A phenylalanine on one of the target's helices marks the site studied here, a surface where that helix runs alongside a long β-strand. The target is a thiamine-binding protein domain-containing protein from Kickxellaceae, possibly a single domain of it.

Target sequence: MYVSGEIQIVPIGADVSFTRYIAKVKTILDASGLQHTMHDSGTNFQGDFALVTRVTEECMQSVMDNGAPRVLCYLKLGARTDKEYAKELPAAEKVKKYLDQQQQEQ

Starting minibinder, 86 residues: HEEEEEDDRSVIVLVFQEIKELFEAVREAFKENGDDVEEIIDIIEYYIDKIPHRPGVPVAFNYELDDDGELTFYIVIDVDSFEDEN

A model of the two together, with the target as the first chain:
């Protein structure tokens, strides 16, 4: 199942800087092969649901492994669900790709 | 019949598996009754109630269904090592 959206990882209650945790999140995203664009408020992505699931788990686990007692994940997940999805996928995908390209040009 | 290791990673994976099942159920409902928005909402609400609120992995769920049939979930996963051991 192909999905797109945005992920934000927020460490809570840690003594170390937010930048340390975000650097680890970026390393995981870069290594994963997930199409993504990191920005000031989080990361826009698109890809296979199983890959997004694995990346999200790894990011949250990394934050906890590095000493954060609490982690929030704000996740926006979009997928096509109507019965016309396959017939109209090119048009819907074009809109999503156009929006994603605008985020990359930021 | 699978055995699952109990750790934070396993709980996160279980939450996402429920989200996947929700997407699949909504897709199936669209196939049967493609324009029945009330049925789609009922299915979404049913699965949201089933998403586990396990100690240490609270999940909050909101959603949008747009005019083009795109379903978007807004999810907050809150993993807190302060979960009550008592």

Nothing here is measured in an assay: structures and effects on binding alike are a model's predictions. In the starting complex, the binder's second strand pairs backbone to backbone with the target from V71 to T81, while its first helix lies across target F49, T53, T56, E57 and M60. All mutations are in the binder, and each mutant is built on, and compared with, the best design so far.

The first mutant, V79I with D80S, leaves predicted affinity about the same. On the pairing strand, isoleucine meets target M60 and M64 as valine does and keeps the backbone bond to target V71. Serine only grazes target R70, against which the aspartate rests. Neither mutation is kept.

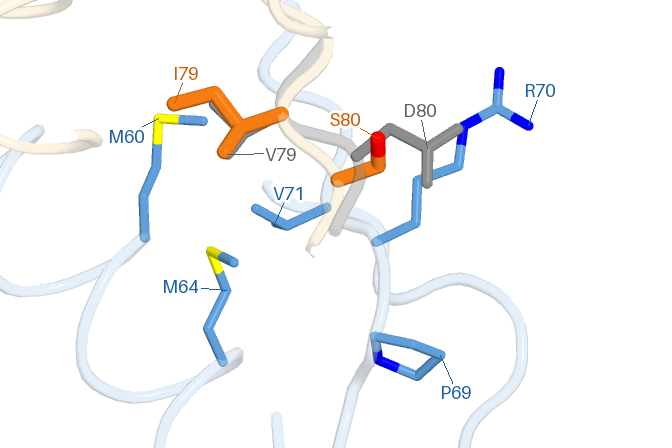
V79I and D80S near target M60, M64, P69, R70 and V71, with old side chains in gray, new ones in orange and target residues in blue. These views use one predicted model apiece and draw its polar contacts as dashes; only those that persist from model to model count as bonds in the text.

V13I with D68N is predicted to be harmless, though without benefit. Helix position 13 still touches target E57, and the hydrogen bond from loop position 68 to target R80 uses the binder's backbone, which probably explains its indifference to the swap. The starting design stands.

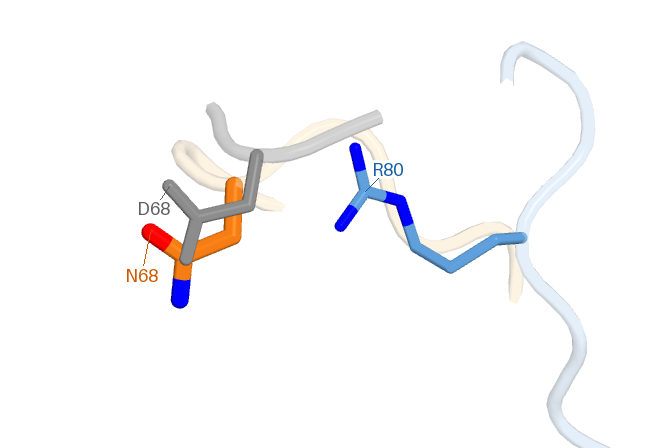
D68N beside target R80.

With H1S and F30K, computed binding goes up. Position 1 has no lasting contact in either form. On the helix, lysine lies against target T81 and D82 as phenylalanine does, and adds a hydrogen bond to that threonine. A polar tip plausibly suits this polar loop, although the two mutations are not tested separately. Both are carried forward.

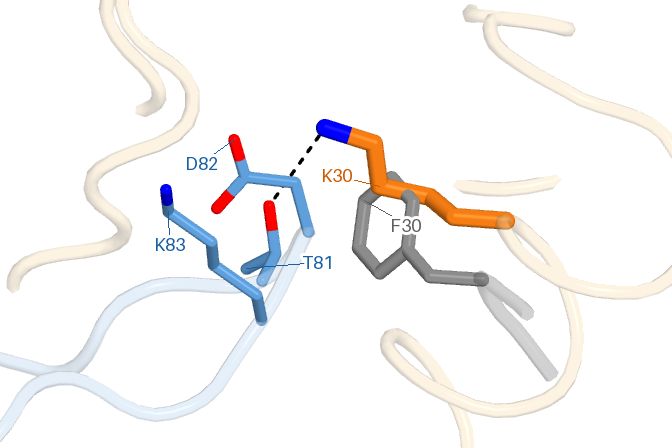
F30K with target T81, D82 and K83.

Combining I19Q, F23W and I75G makes predicted affinity fall sharply. The binder can no longer be placed reliably, so only the old contacts are informative: I19 with target F49, F23 with target M1 and A79, and I75 with target L75. Added polarity, added bulk or a flexible glycine in the pairing strand could each disturb this nonpolar packing. The mutant is dropped.

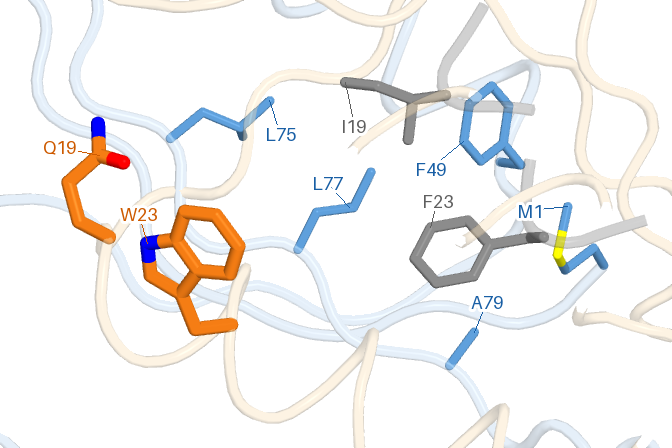
F23W and I19Q laid onto the earlier pose, with target M1, F49, L75, L77 and A79.

E24K with I75D is predicted to be severely damaging, and is discarded. No dependable pose emerges. Since E24 on the helix only brushes target M1, the likelier cause is the aspartate, which would put a charge against the hydrophobic target L75.

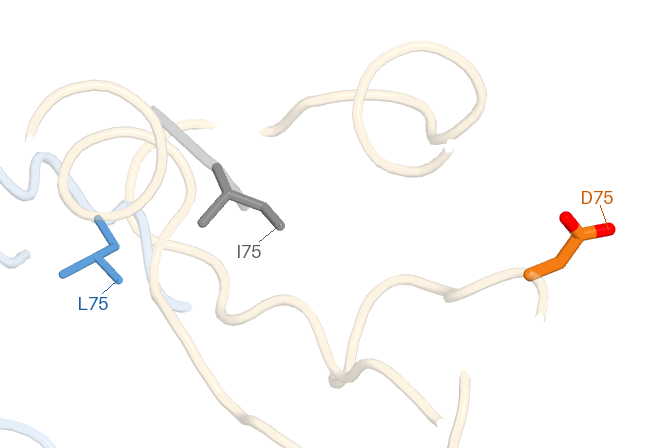
I75D laid onto the earlier pose, beside target L75.

L65A, E70A and L71E together are predicted to be tolerated. The alanines replace strand residues with marginal contacts. The pose shifts, and position 71 trades its backbone partner, target A79, for target T81 while also reaching target D82. Binder Y63 now hydrogen-bonds to target T81 in place of binder K30. Gains and losses appear to cancel, and nothing is retained.

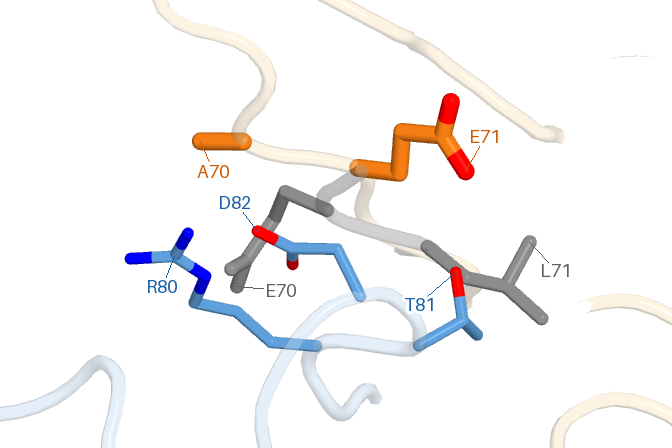
L71E and E70A with target R80, T81 and D82, the old binder laid onto the new pose.

After L71F, I75V and D78F, computed binding is essentially unchanged. Backbone pairing holds at positions 71 and 75, and valine still reaches target L75. Position 78 stays against target L72 but gives up its salt bridge to target R70, which binder D80 takes over, perhaps in compensation. The best design so far stays in place.

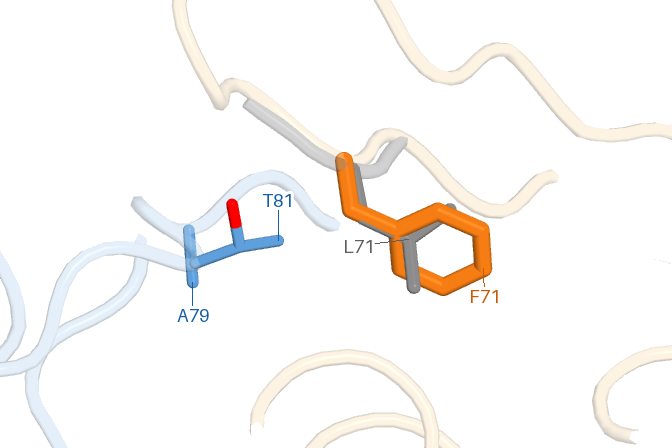
L71F with target A79 and T81.

R27D with I77V is neither a better nor a poorer predicted binder, and is not kept. The helix arginine touches target M1 and T81, bonds to the backbone of target R80 and forms a salt bridge with target E84, whereas aspartate engages only the methionine. In a shifted pose, the strand valine reaches target M60. The arginine's network thus seems dispensable.

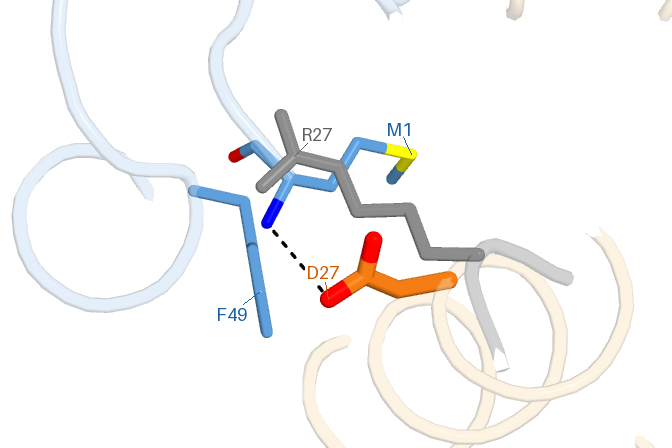
R27D with target M1 and F49, the old binder laid onto the new pose.

F16H, V26A and F73M give a far poorer predicted binder, which is set aside. The complex has no trustworthy arrangement. Beforehand, F16 nestles among target F49, V52, T53, T56, L75 and L77, V26 touches target T81, and F73 pairs with target L77. A polar histidine in that largely nonpolar hollow is a plausible cause, but the other mutations may contribute.

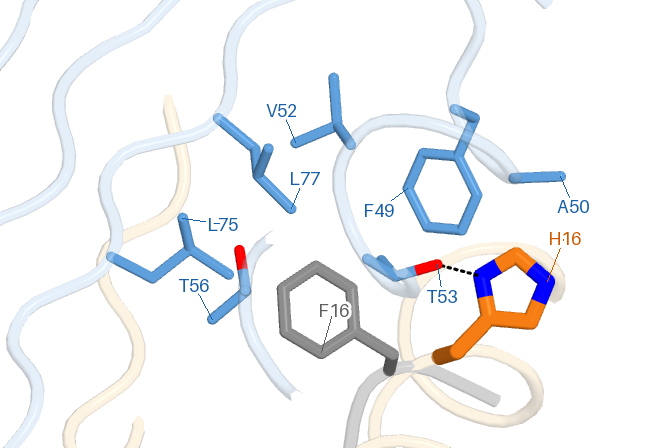
F16H among target F49, A50, V52, T53, T56, L75 and L77.

With R27Q, V57I and F73H, computed binding goes down steeply, and the mutant is rejected. Its pose is uncertain. Loop residue V57 has no steady contact and position 27 has already accepted aspartate, so suspicion falls on F73H. The backbone bond from F73 to target L77 does not explain this, though the strand may need a hydrophobic side chain here to stay in position.

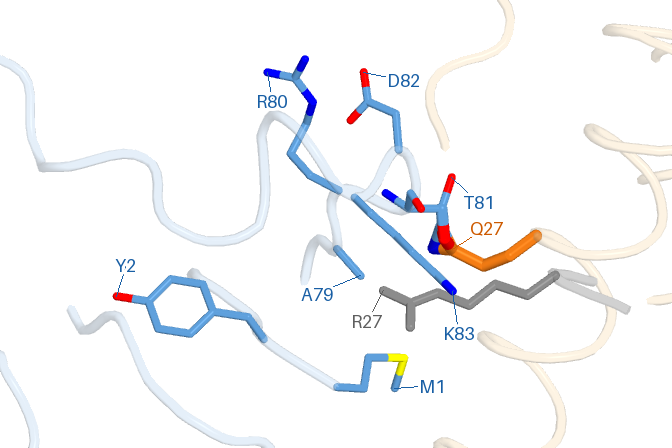
R27Q with target M1, Y2, A79, R80, T81, D82 and K83.

The pair R9M and I77F is predicted to be advantageous. Where the helix arginine makes no stable contact, methionine lies against target E57, M60 and M64. On the strand, phenylalanine preserves the backbone bond to target C73 and adds packing against target M60 and C73. Better coverage of this methionine-rich patch probably outweighs losses elsewhere, including the hydrogen bond from binder S10 to target E57. Neither mutation can be credited alone, and both are kept.

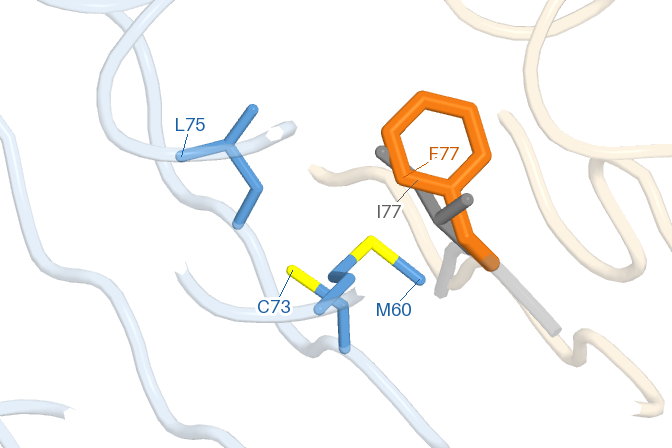
I77F with target M60, C73 and L75.

R27F with E70S makes little difference to predicted affinity. The ring rests on target T81 and K83, perhaps offsetting the arginine's lost contacts with target M1 and R80, while position 70 remains peripheral. Neither is carried forward.

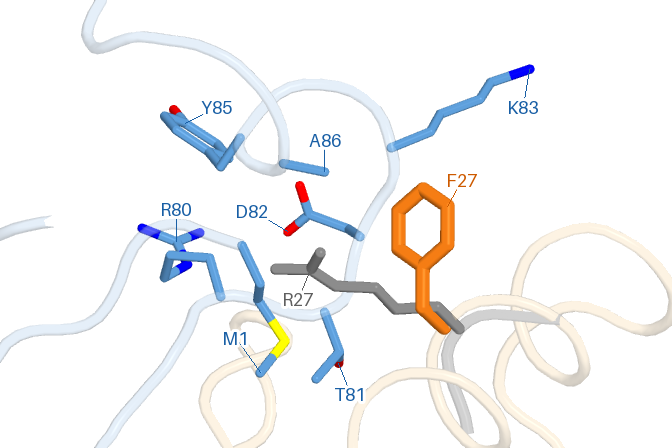
R27F with target M1, R80, T81, D82, K83, Y85 and A86.

I19L and I75V are predicted to be harmless together, but are not adopted. Leucine loosens the contact with target F49, and valine retains only its backbone bond to target L75. Binder F16 and F23 gain contacts with target L77 and F49 respectively, suggesting that neighbors can compensate for small hydrophobic swaps.

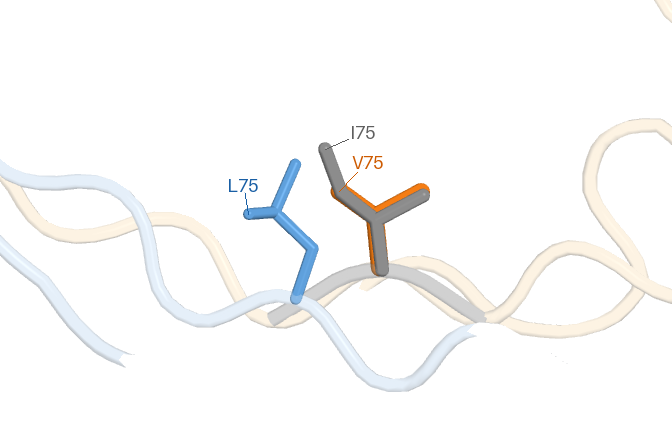
I75V beside target L75.

For F73L with D78M, computed binding holds level, and the best design so far is unchanged. Leucine maintains the pairing with target L77, so an aromatic ring appears unnecessary at position 73. Methionine lies along target R70 and L72 without the aspartate's salt bridge, again implying that position 78 need not be charged.

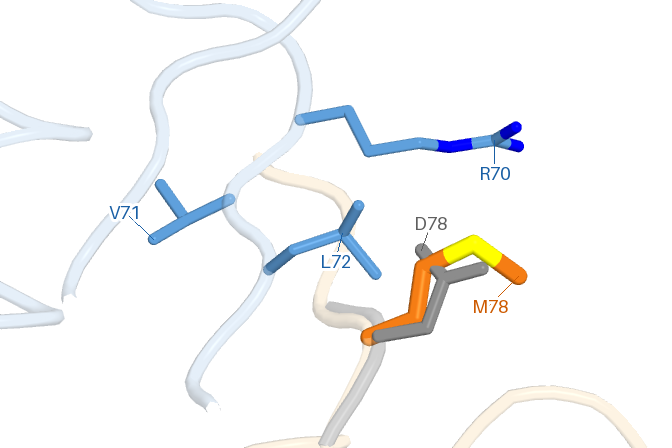
D78M with target R70, V71 and L72.

When E5T, V13K and V79L are introduced, predicted affinity rises. Loop position 5 has no steady contact before or after. V13 scarcely reaches target E57, whereas the longer, positive lysine lies against it and forms a salt bridge. Leucine keeps the contacts with target M60 and M64 and adds packing against target V71. Either gain could account for the result, and all three mutations are carried forward.

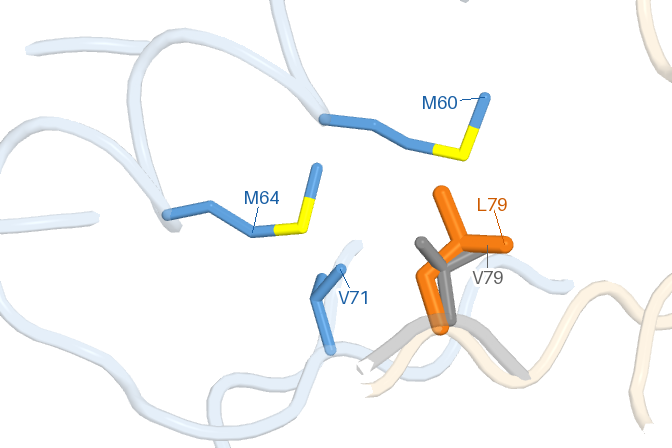
V79L with target M60, M64 and V71.

E70N with I75V is predicted to be tolerated, with no gain. Asparagine loses the glutamate's hydrogen bond to target Y85, and valine again keeps the backbone bond to target L75 without the side-chain contact. These losses appear inexpensive, but the mutant is not retained.

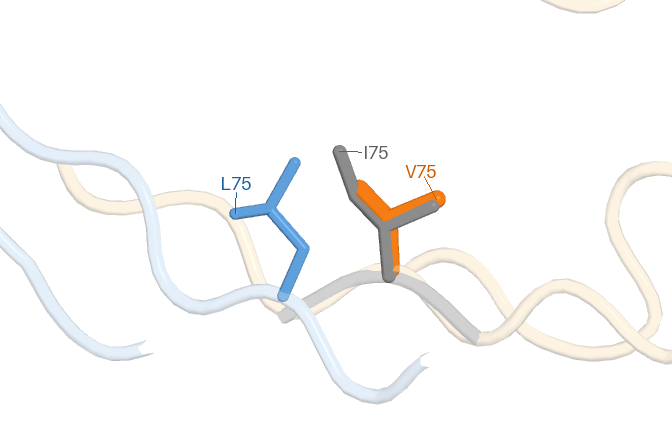
I75V next to target L75.

E2S, R27I and Y74D are predicted to be very harmful in combination, and are discarded. No reliable pose remains. Loop residue E2 has no steady contact, and position 27 tolerates both aspartate and phenylalanine, which points toward Y74D. The tyrosine lies against target K76. Although aspartate offers a complementary charge, it lacks that broad surface and is poorly suited to β-strands.

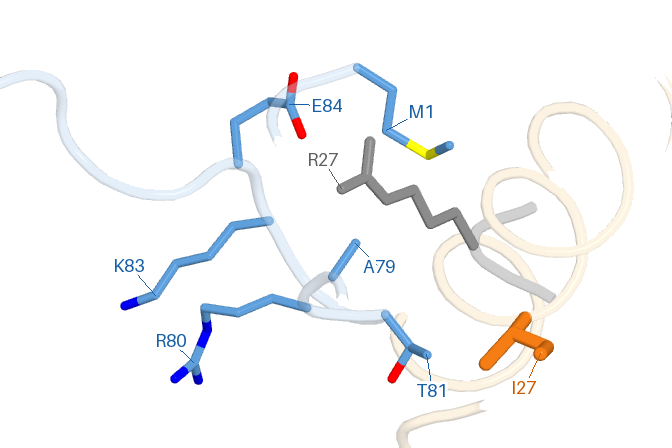
R27I laid onto the earlier pose, with target M1, A79, R80, T81, K83 and E84.

The best design overall carries H1S, E5T, R9M, V13K, F30K, I77F and V79L. It is a far better predicted binder than the starting design, and its interface is modelled with confidence.

Final sequence: SEEETEDDMSVIKLVFQEIKELFEAVREAKKENGDDVEEIIDIIEYYIDKIPHRPGVPVAFNYELDDDGELTFYIVFDLDSFEDEN

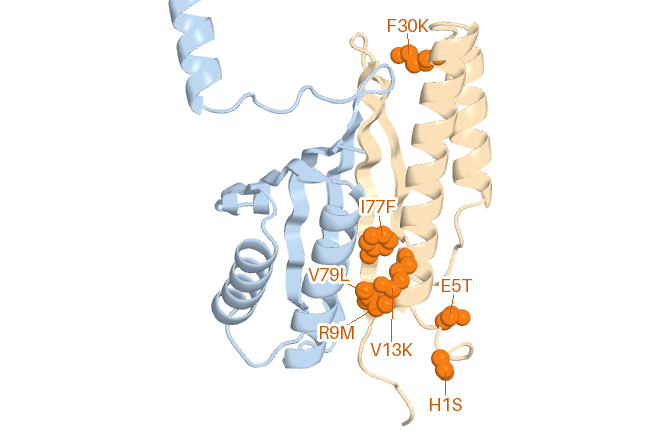
The final complex, with the target in pale blue, the binder in pale orange and side chains that differ from the start as orange spheres.

Against this target, the predictions favor a binder strand paired through positions 69 to 79, beside a helix that presents F16, I19 and F23 to the nonpolar surface around target F49. They favor sizeable hydrophobic side chains at binder positions 9, 77 and 79, near target M60 and M64, along with a lysine at 13 facing target E57 and another at 30 bonding to target T81. Each of these preferences is inferred from mutations made in combination.

Binder positions 27, 70, 71 and 78 can accept quite different side chains, while 73 is best left as phenylalanine or leucine and 75 as isoleucine or valine. The changes to avoid are those that put polarity, charge or glycine into the hydrophobic center, since histidine at 16 or 73, glutamine at 19, aspartate at 74 or 75, and glycine at 75 all occur in mutants whose predicted binding collapses.